# Nanobody swaps against a bacterial tetratricopeptide repeat protein

The starting design was a nanobody (VHH) of 126 residues, modelled against a bacterial tetratricopeptide repeat protein. Every structure and binding effect described here was computed, not measured. Residues are numbered sequentially along each chain, without an antibody numbering scheme.

Target sequence: MKKILILILTLASVQGFTEEFNASTEYSRLETLYNHEIELGHYDRAIKILLDLDEMFPGETEILFKLVDAYVKKGKAVPCWIMLSPWSAATESDILNRKKAEKLLENKDLKNHCN

Starting nanobody: QVQLVESGGGLVQAGDSLRLSCAASGRTSRVLTMAWFRQAPGKEREFVAAIDLTDGSTYYADSVRGRFTISKDNAKNTVNLRMNSLKSEDTAIYYCAAARFNITEFVPDPSLYSYWGQGTQVTVSS

Predicted structure:
Amino acid sequence: MKKILILILTLASVQGFTEEFNASTEYSRLETLYNHEIELGHYDRAIKILLDLDEMFPGETEILFKLVDAYVKKGKAVPCWIMLSPWSAATESDILNRKKAEKLLENKDLKNHCN
Amino acid sequence: QVQLVESGGGLVQAGDSLRLSCAASGRTSRVLTMAWFRQAPGKEREFVAAIDLTDGSTYYADSVRGRFTISKDNAKNTVNLRMNSLKSEDTAIYYCAAARFNITEFVPDPSLYSYWGQGTQVTVSS
């Protein structure tokens, strides 16, 4: 696509559409980096990425589940704010993600106290 | 949003001691690691020390181990850096940094710290 055509489309004021597309692209980029860091066993780096994603997409159950999973893989207690935060419950996938997180926490040595 | 304010910088002579403080304010309930970094003119920002606020574990760069002590003040979300036996090589702007989780891997990696102070100058004359 020619540079002039791209510039004209952006100046045509599809700003709301452009913002939504940029957020989806950033989600994909961060998810790719997260997968890479998990594969390498870099759990602190993976957790940082997930915290950035949680800030961008509050209540997204895939992100919250992945936070629980990353803390478990790190071998550390899961911060209790994660399970106390408002998880989306709009879909069966949302309910499943919550249940998967609860199952990971069945090991009481990994639970954290709320402060 | 968390605000970090450093204090205690200044001009001292080699061999002197100095104490830096970093006060955290705002939404500090999720701040679980605090650290000091420094940047000398023409150099990259480098890690100095960190403390895990949940269990008190401390981490030091090799260049400061045994001379610097990081500690927390339980009452005020304040972290201090006591710097003993200062050398001219310690001359830098010292930055306080904070992370939203307890870092135990890659502690010196500045990309893991979400909040940064404005810095305080430490100058050590020979």
């Amino acid at each position: 696509m020619k540079k002039i055509l791209i510039l004209i489309l952006t100046l045509a004021s599809v700003q709301g559409f452009t913002e939504e597309f940029n957020a989806s692209t950033e989600y994909s980029r961060l998810e790719t980096l997260y997968n890479h860091e998990i594969e390498l066993g870099h759990y602190d780096r993976a957790i940082k990425i997930l915290l950035d994603l949680d800030e961008m997409f509050p209540g997204e159950t895939e992100i919250l589940f992945k936070l629980v999973d990353a803390y478990v893989k790190k071998g550390k207690a899961v911060p209790c704010w994660i399970m106390l935060s408002p998880w989306s419950a709009a879909t069966e996938s949302d309910i499943l993600n919550r249940k998967k997180a609860e199952k990971l926490l069945e090991n009481k040595d990994l639970k954290n106290h709320c402060n | 949003q968390v605000q970090l304010v450093e204090s205690g910088g200044g001009l001292v002579q080699a061999g002197d001691s100095l104490r830096l403080s970093c006060a955290a304010s705002g939404r500090t309930s999720r701040v679980l690691t605090m650290a000091w970094f420094r940047q000398a003119p023409g150099k990259e920002r480098e890690f100095v020390a960190a403390i895990d606020l949940t269990d008190g574990s401390t981490y030091y760069a090799d260049s400061v181990r045994g001379r610097f002590t990081i500690s927390k003040d339980n009452a005020k979300n304040t972290v201090n850096l006591r710097m003993n036996s200062l050398k001219s090589e310690d001359t830098a702007i010292y930055y306080c940094a904070a992370a939203r989780f307890n870092i135990t891997e890659f502690v010196p990696d500045p990309s893991l710290y979400s909040y940064w102070g404005q810095g305080t100058q430490v100058t050590v004359s020979s």

The nanobody sat on a largely helical surface, mostly through CDR3. Its R100 paired with target D52 and E55 and lay against L51, close to the like-charged K48. Binder F101 covered target D44, I47, K48 and L51, while the stretch from N102 to E105 hydrogen bonded to target Y43, D44 and K74. Binder F106, D109 and L112 gathered around target R45. From CDR1, R30 reached target W81.

## 1. Positions 111 and 112

The first variant swapped S to G at position 111 and L to W at position 112, and came out far behind the starting design in the prediction. Binder L112 had rested against target D44, R45 and K48, with S111 just grazing K48. The variant could not be placed reliably, so its contacts are unknown. Tryptophan may have been too bulky, or glycine may have loosened the loop.

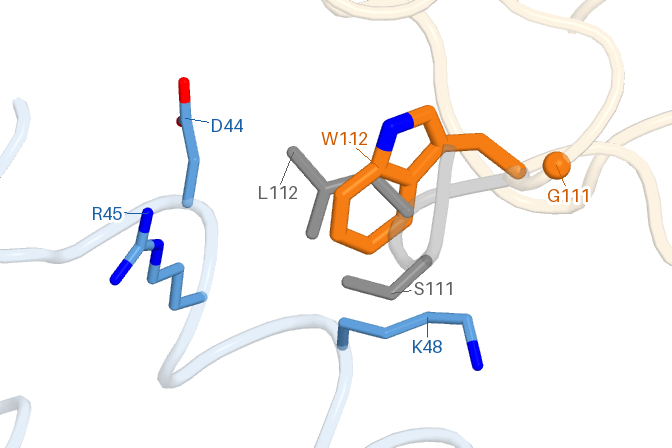
The S111G and L112W swaps beside target D44, R45 and K48, with old side chains in gray, new ones in orange and target residues in blue. These views use one predicted model apiece and draw its polar contacts as dashes; only those that persist from model to model count as bonds in the text.

## 2. Positions 30 and 102

Swapping R to G at position 30 and N to D at position 102 left the variant behind in the prediction. Glycine gave up most of the contact with target W81. Binder N102 had made a backbone hydrogen bond to target K74, whereas D102 bonded to K76 and formed a salt bridge with it. The nanobody shifted and T104 lost its hold on target D44 and K74, which may have outweighed the new charge pair.

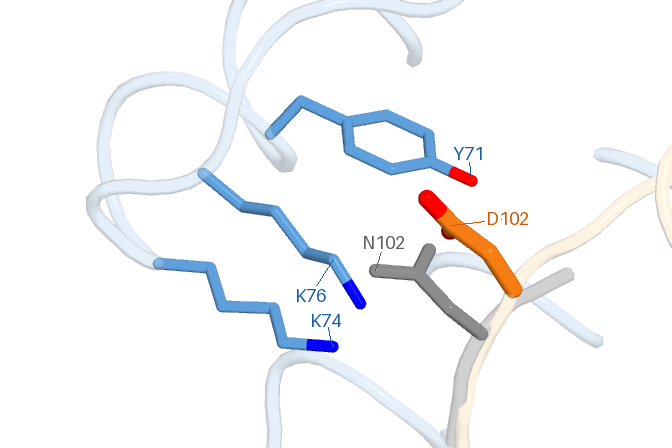
The N102D swap with target Y71, K74 and K76.

## 3. Positions 101 and 104

With F to L at position 101 and T to D at position 104, the prediction put the variant far ahead, and it became the running best. Leucine kept the contacts with target D44, I47 and L51 but not K48. Binder T104 had leaned on target K74; D104 formed salt bridges with both K74 and K76 and retained the backbone hydrogen bond to target D44. Pairing with the lysines plausibly outweighed having an acid near D44, though the swaps share the credit.

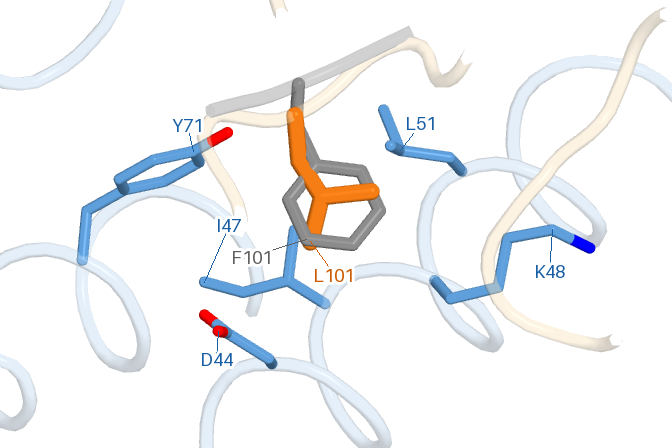
The F101L swap among target D44, I47, K48, L51 and Y71.

## 4. Position 105

A single swap, E to Q at position 105, came out ahead in the prediction and was carried forward. Glutamate had hydrogen bonded to the backbone of target Y43 and D44 while holding its negative charge near the D44 side chain. Glutamine kept those bonds and added one to the backbone of target G41. An amide is about the same size, carries no charge and can donate hydrogen bonds, which probably explains the gain.

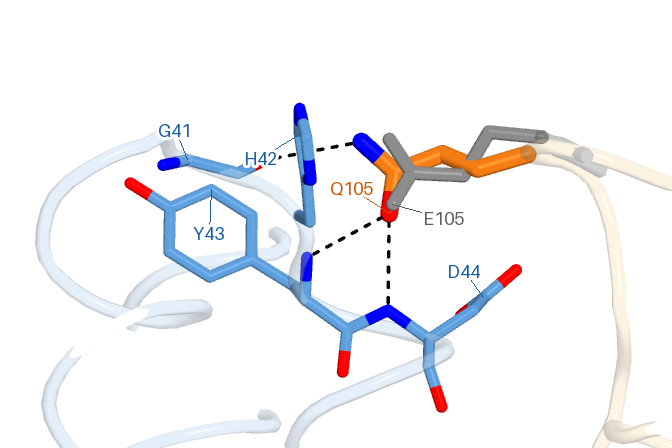
The E105Q swap next to target G41, H42, Y43 and D44.

## 5. Positions 30 and 103

This variant combined R to M at position 30 with I to N at position 103 and finished far behind the running best in the prediction. Methionine still lay against target W81, and asparagine hydrogen bonded to target D44, which isoleucine had only brushed. However, the nanobody moved, breaking the backbone bonds from binder N102 to target K74 and from binder D104 to target D44. The new bond may have come at the expense of the loop's fit.

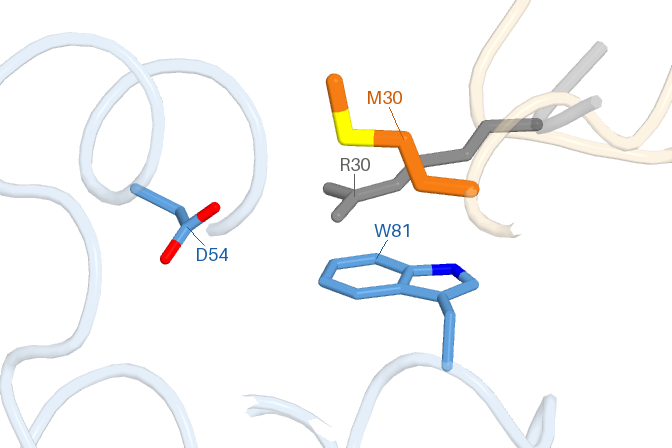
The R30M swap with target D54 and W81.

## 6. Positions 32 and 103

Swapping L to F at position 32 and I to L at position 103 moved the design ahead in the prediction, making this the running best. Binder L32 had touched target P79, and the larger phenylalanine ring reached W81 as well. Leucine at 103 settled against target D44, where isoleucine had made only glancing contact. Both swaps seem to have improved the packing, and their effects could not be separated.

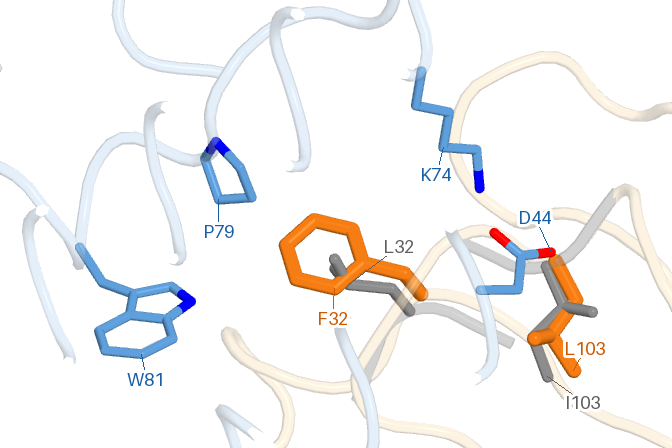
The L32F and I103L swaps with target D44, K74, P79 and W81.

## 7. Positions 112 and 114

After L to I at position 112 and S to K at position 114, the design fell far behind in the prediction. Binder L112 had lain against target R45 and K48, and S114 at the edge of K48. No dependable binding position emerged. Lysine could have been repelled by target K48, or isoleucine, which branches closer to the backbone, could have fitted poorly.

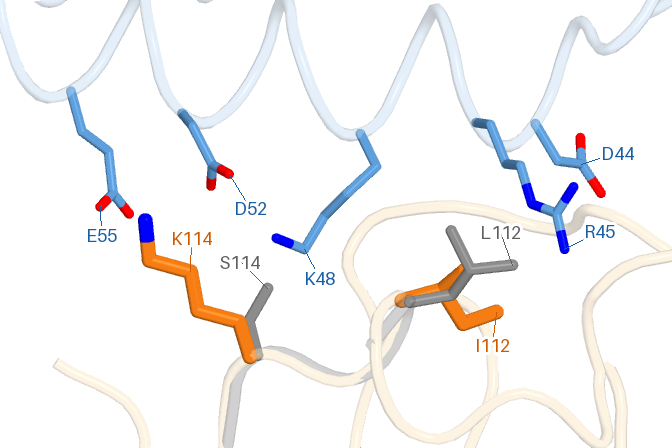
The L112I and S114K swaps, laid onto the earlier design's pose, with target D44, R45, K48, D52 and E55.

## 8. Positions 103 and 106

The swaps L to R at position 103 and F to W at position 106 came out far behind in the prediction. Binder L103 had sat against target D44, and F106 against H42 and R45. The model did not settle on a placement. Both replacements were larger, and the arginine may also have brought positive charge too near target K74 and K76.

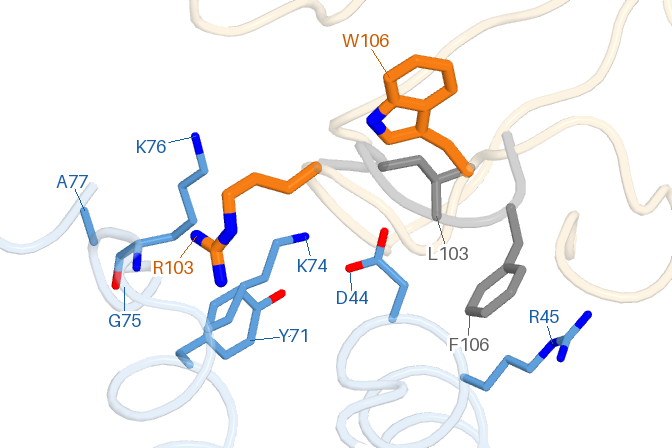
The L103R and F106W swaps, laid onto the earlier design's pose, with target D44, R45, Y71, K74 and K76.

## 9. Positions 105 and 112

Pairing Q to E at position 105 with L to M at position 112 put the variant behind in the prediction. Methionine kept leucine's contacts with target R45 and K48 and added D44. Glutamate, though, held none of glutamine's bonds to the target backbone, and the nanobody shifted, with R100 trading target D52 for D54. Renewed repulsion from target D44 could have contributed, although E105 had held its place in the starting design.

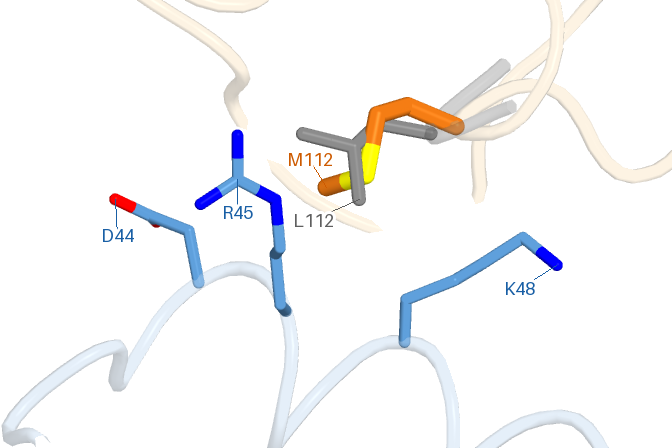
The L112M swap beside target D44, R45 and K48.

## 10. Position 112

On its own, L to F at position 112 came out behind in the prediction. The ring touched target D44 in addition to leucine's partners, R45 and K48. The nanobody again shifted, losing the salt bridge from R100 to target D52 and the backbone bond from N102 to target K74. New salt bridges to target D54 apparently did not compensate, suggesting that extra bulk here disturbed a better arrangement.

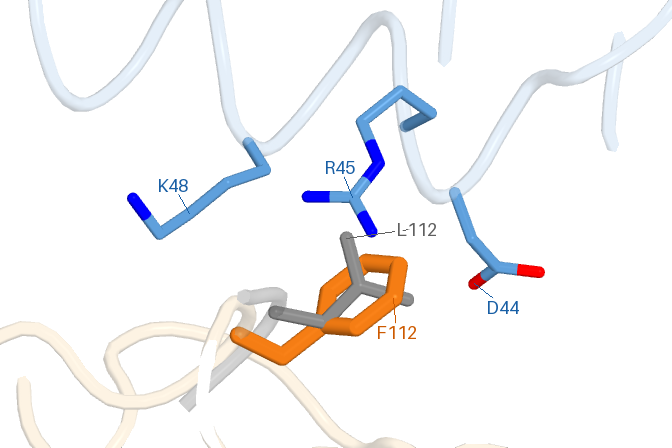
The L112F swap beside target D44, R45 and K48.

## 11. Positions 32 and 109

The prediction placed F to W at position 32, together with D to I at position 109, far behind the running best. Binder F32 had covered target P79 and W81, and D109 had formed a salt bridge with target R45. The variant's placement was too uncertain to read contacts from. Isoleucine cannot make that charge pair, a likely cost, and tryptophan may also have crowded the CDR1 patch.

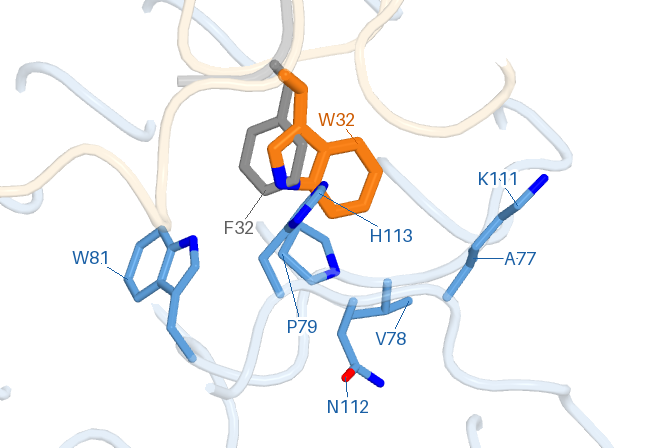
The F32W swap near target A77, V78, P79 and W81.

## 12. Position 105

Swapping only Q to W at position 105 sent the design far behind in the prediction. Glutamine had bonded to the backbone of target G41, Y43 and D44, while tryptophan found no lasting contact. Binder D104 also lost its salt bridge to target K74. The large ring presumably could not fit where the slim amide had.

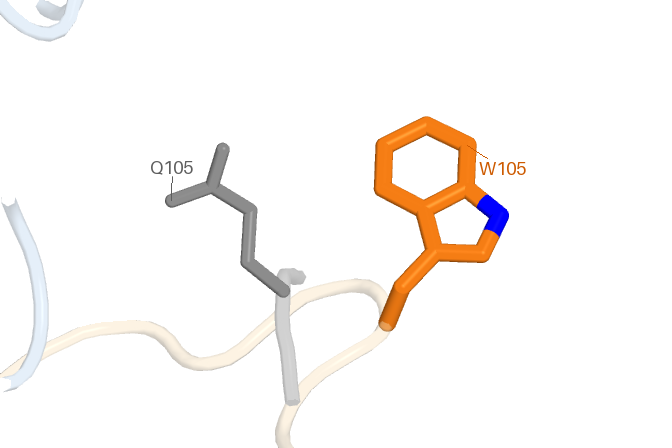
The Q105W swap, with the old binder laid onto the new pose and no target residue close enough to be drawn.

## 13. Positions 104 and 106

A variant with D to T at position 104 and F to I at position 106 trailed far behind in the prediction. Threonine kept the backbone bond to target D44 and touched K74, but the salt bridges to K74 and K76 were gone. Isoleucine retained target R45 and lost H42. This fits a role for the acid at 104, though the missing ring at 106 may also have mattered.

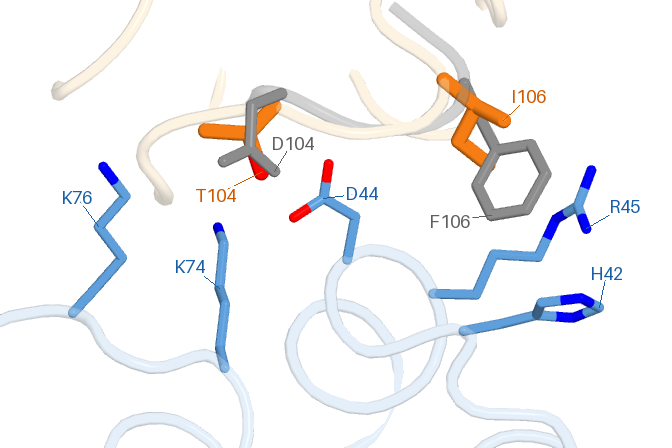
The D104T and F106I swaps with target H42, D44, R45, K74 and K76.

## 14. Positions 103 and 105

The swaps L to R at position 103 and Q to R at position 105 came out far behind in the prediction. Leucine's contact with target D44 and glutamine's backbone bonds had both helped seat the loop, and the variant could not be positioned with confidence. Although target D44 is acidic, long positive side chains may have been hard to accommodate with target R45, K74 and K76 nearby.

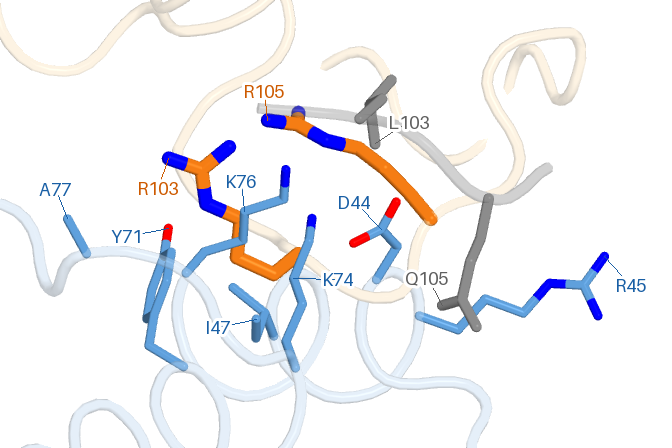
The L103R and Q105R swaps, laid onto the earlier design's pose, with target D44, R45, I47, Y71, K74 and K76.

## 15. Positions 103 and 111

With L to A at position 103 and S to D at position 111, the design ended far behind in the prediction. Aspartate gained a salt bridge to target R45, where serine had only skimmed K48. Alanine lost leucine's contact with target D44, binder L101 also left D44, and N102 lost its bond to target K74. The added charge pair seemingly could not make up for a looser loop.

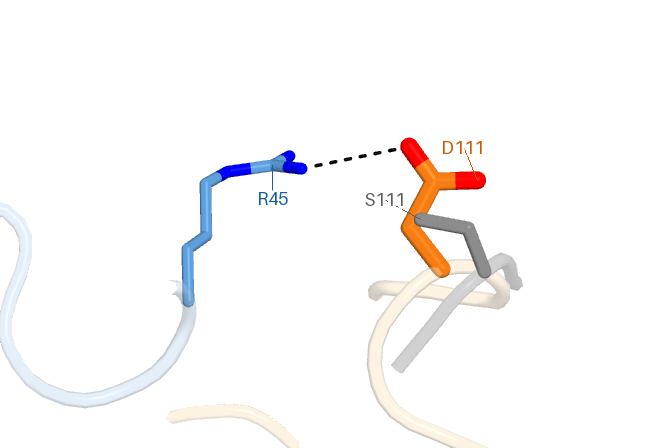
The S111D swap with target R45.

## 16. Positions 102 and 105

Combining N to D at position 102 with Q to E at position 105 left the variant far behind in the prediction. Binder D102 kept the backbone bond to target K74 and added a salt bridge. However, E105 lost glutamine's contacts, and binder L103 and D104 gave up their packing and backbone bond, respectively, with target D44. Clustering acids at 102, 104 and 105 may have pushed the loop away from that acidic residue.

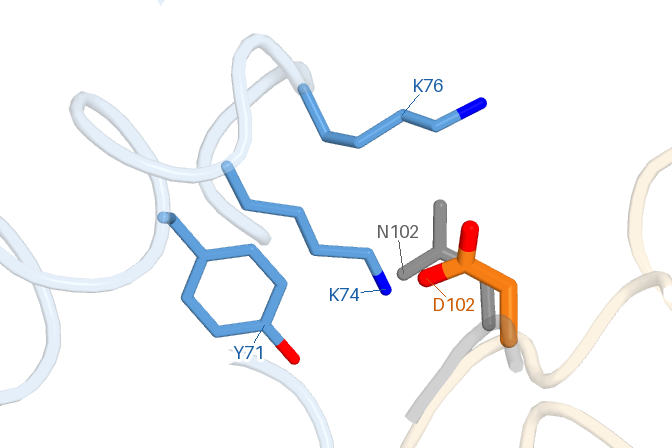
The N102D swap with target Y71, K74 and K76.

## The best design and what the target wants

The best design was variant 6, which came out far ahead of the start in the prediction and had a confidently modelled interface. It carried L to F at position 32, F to L at 101, I to L at 103, T to D at 104 and E to Q at 105.

Final nanobody: QVQLVESGGGLVQAGDSLRLSCAASGRTSRVFTMAWFRQAPGKEREFVAAIDLTDGSTYYADSVRGRFTISKDNAKNTVNLRMNSLKSEDTAIYYCAAARLNLDQFVPDPSLYSYWGQGTQVTVSS

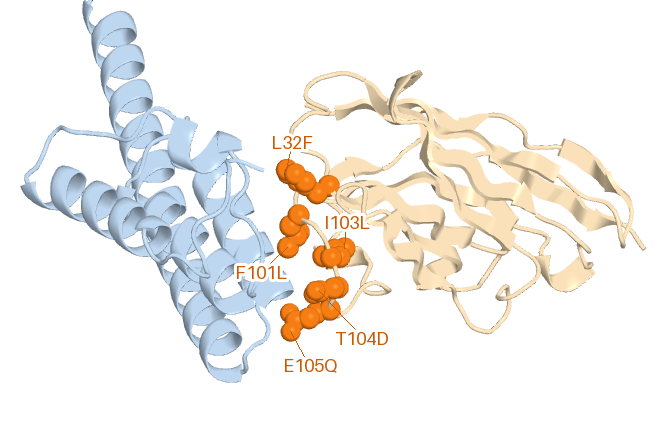
The whole final complex, with the target in pale blue, the binder in pale orange and side chains that differ from the start as orange spheres.

The predictions favored a CDR3 fitted closely around target D44. That meant leucines at binder positions 101 and 103, an acid at 104 for target K74 and K76, and a neutral amide at 105 for the backbone of target G41, Y43 and D44. Around this core, the best design kept R100 for target D52 and E55, N102 for K74, and D109 for R45. Binder F106 covered target H42 and R45, and L112 lay against R45 and K48. In CDR1, R30 and an aromatic F32 covered the target patch formed by P79 and W81.

Single swaps gave the clearest guidance: the predictions favored glutamine over glutamate or tryptophan at 105, and leucine over phenylalanine at 112. Paired swaps argued less directly against arginine, asparagine or alanine at 103, an extra acid at 102, and removing the acids at 104 or 109. Above all, the predictions favored keeping the loop's backbone bonds to target D44 and K74 over new contacts gained at their expense.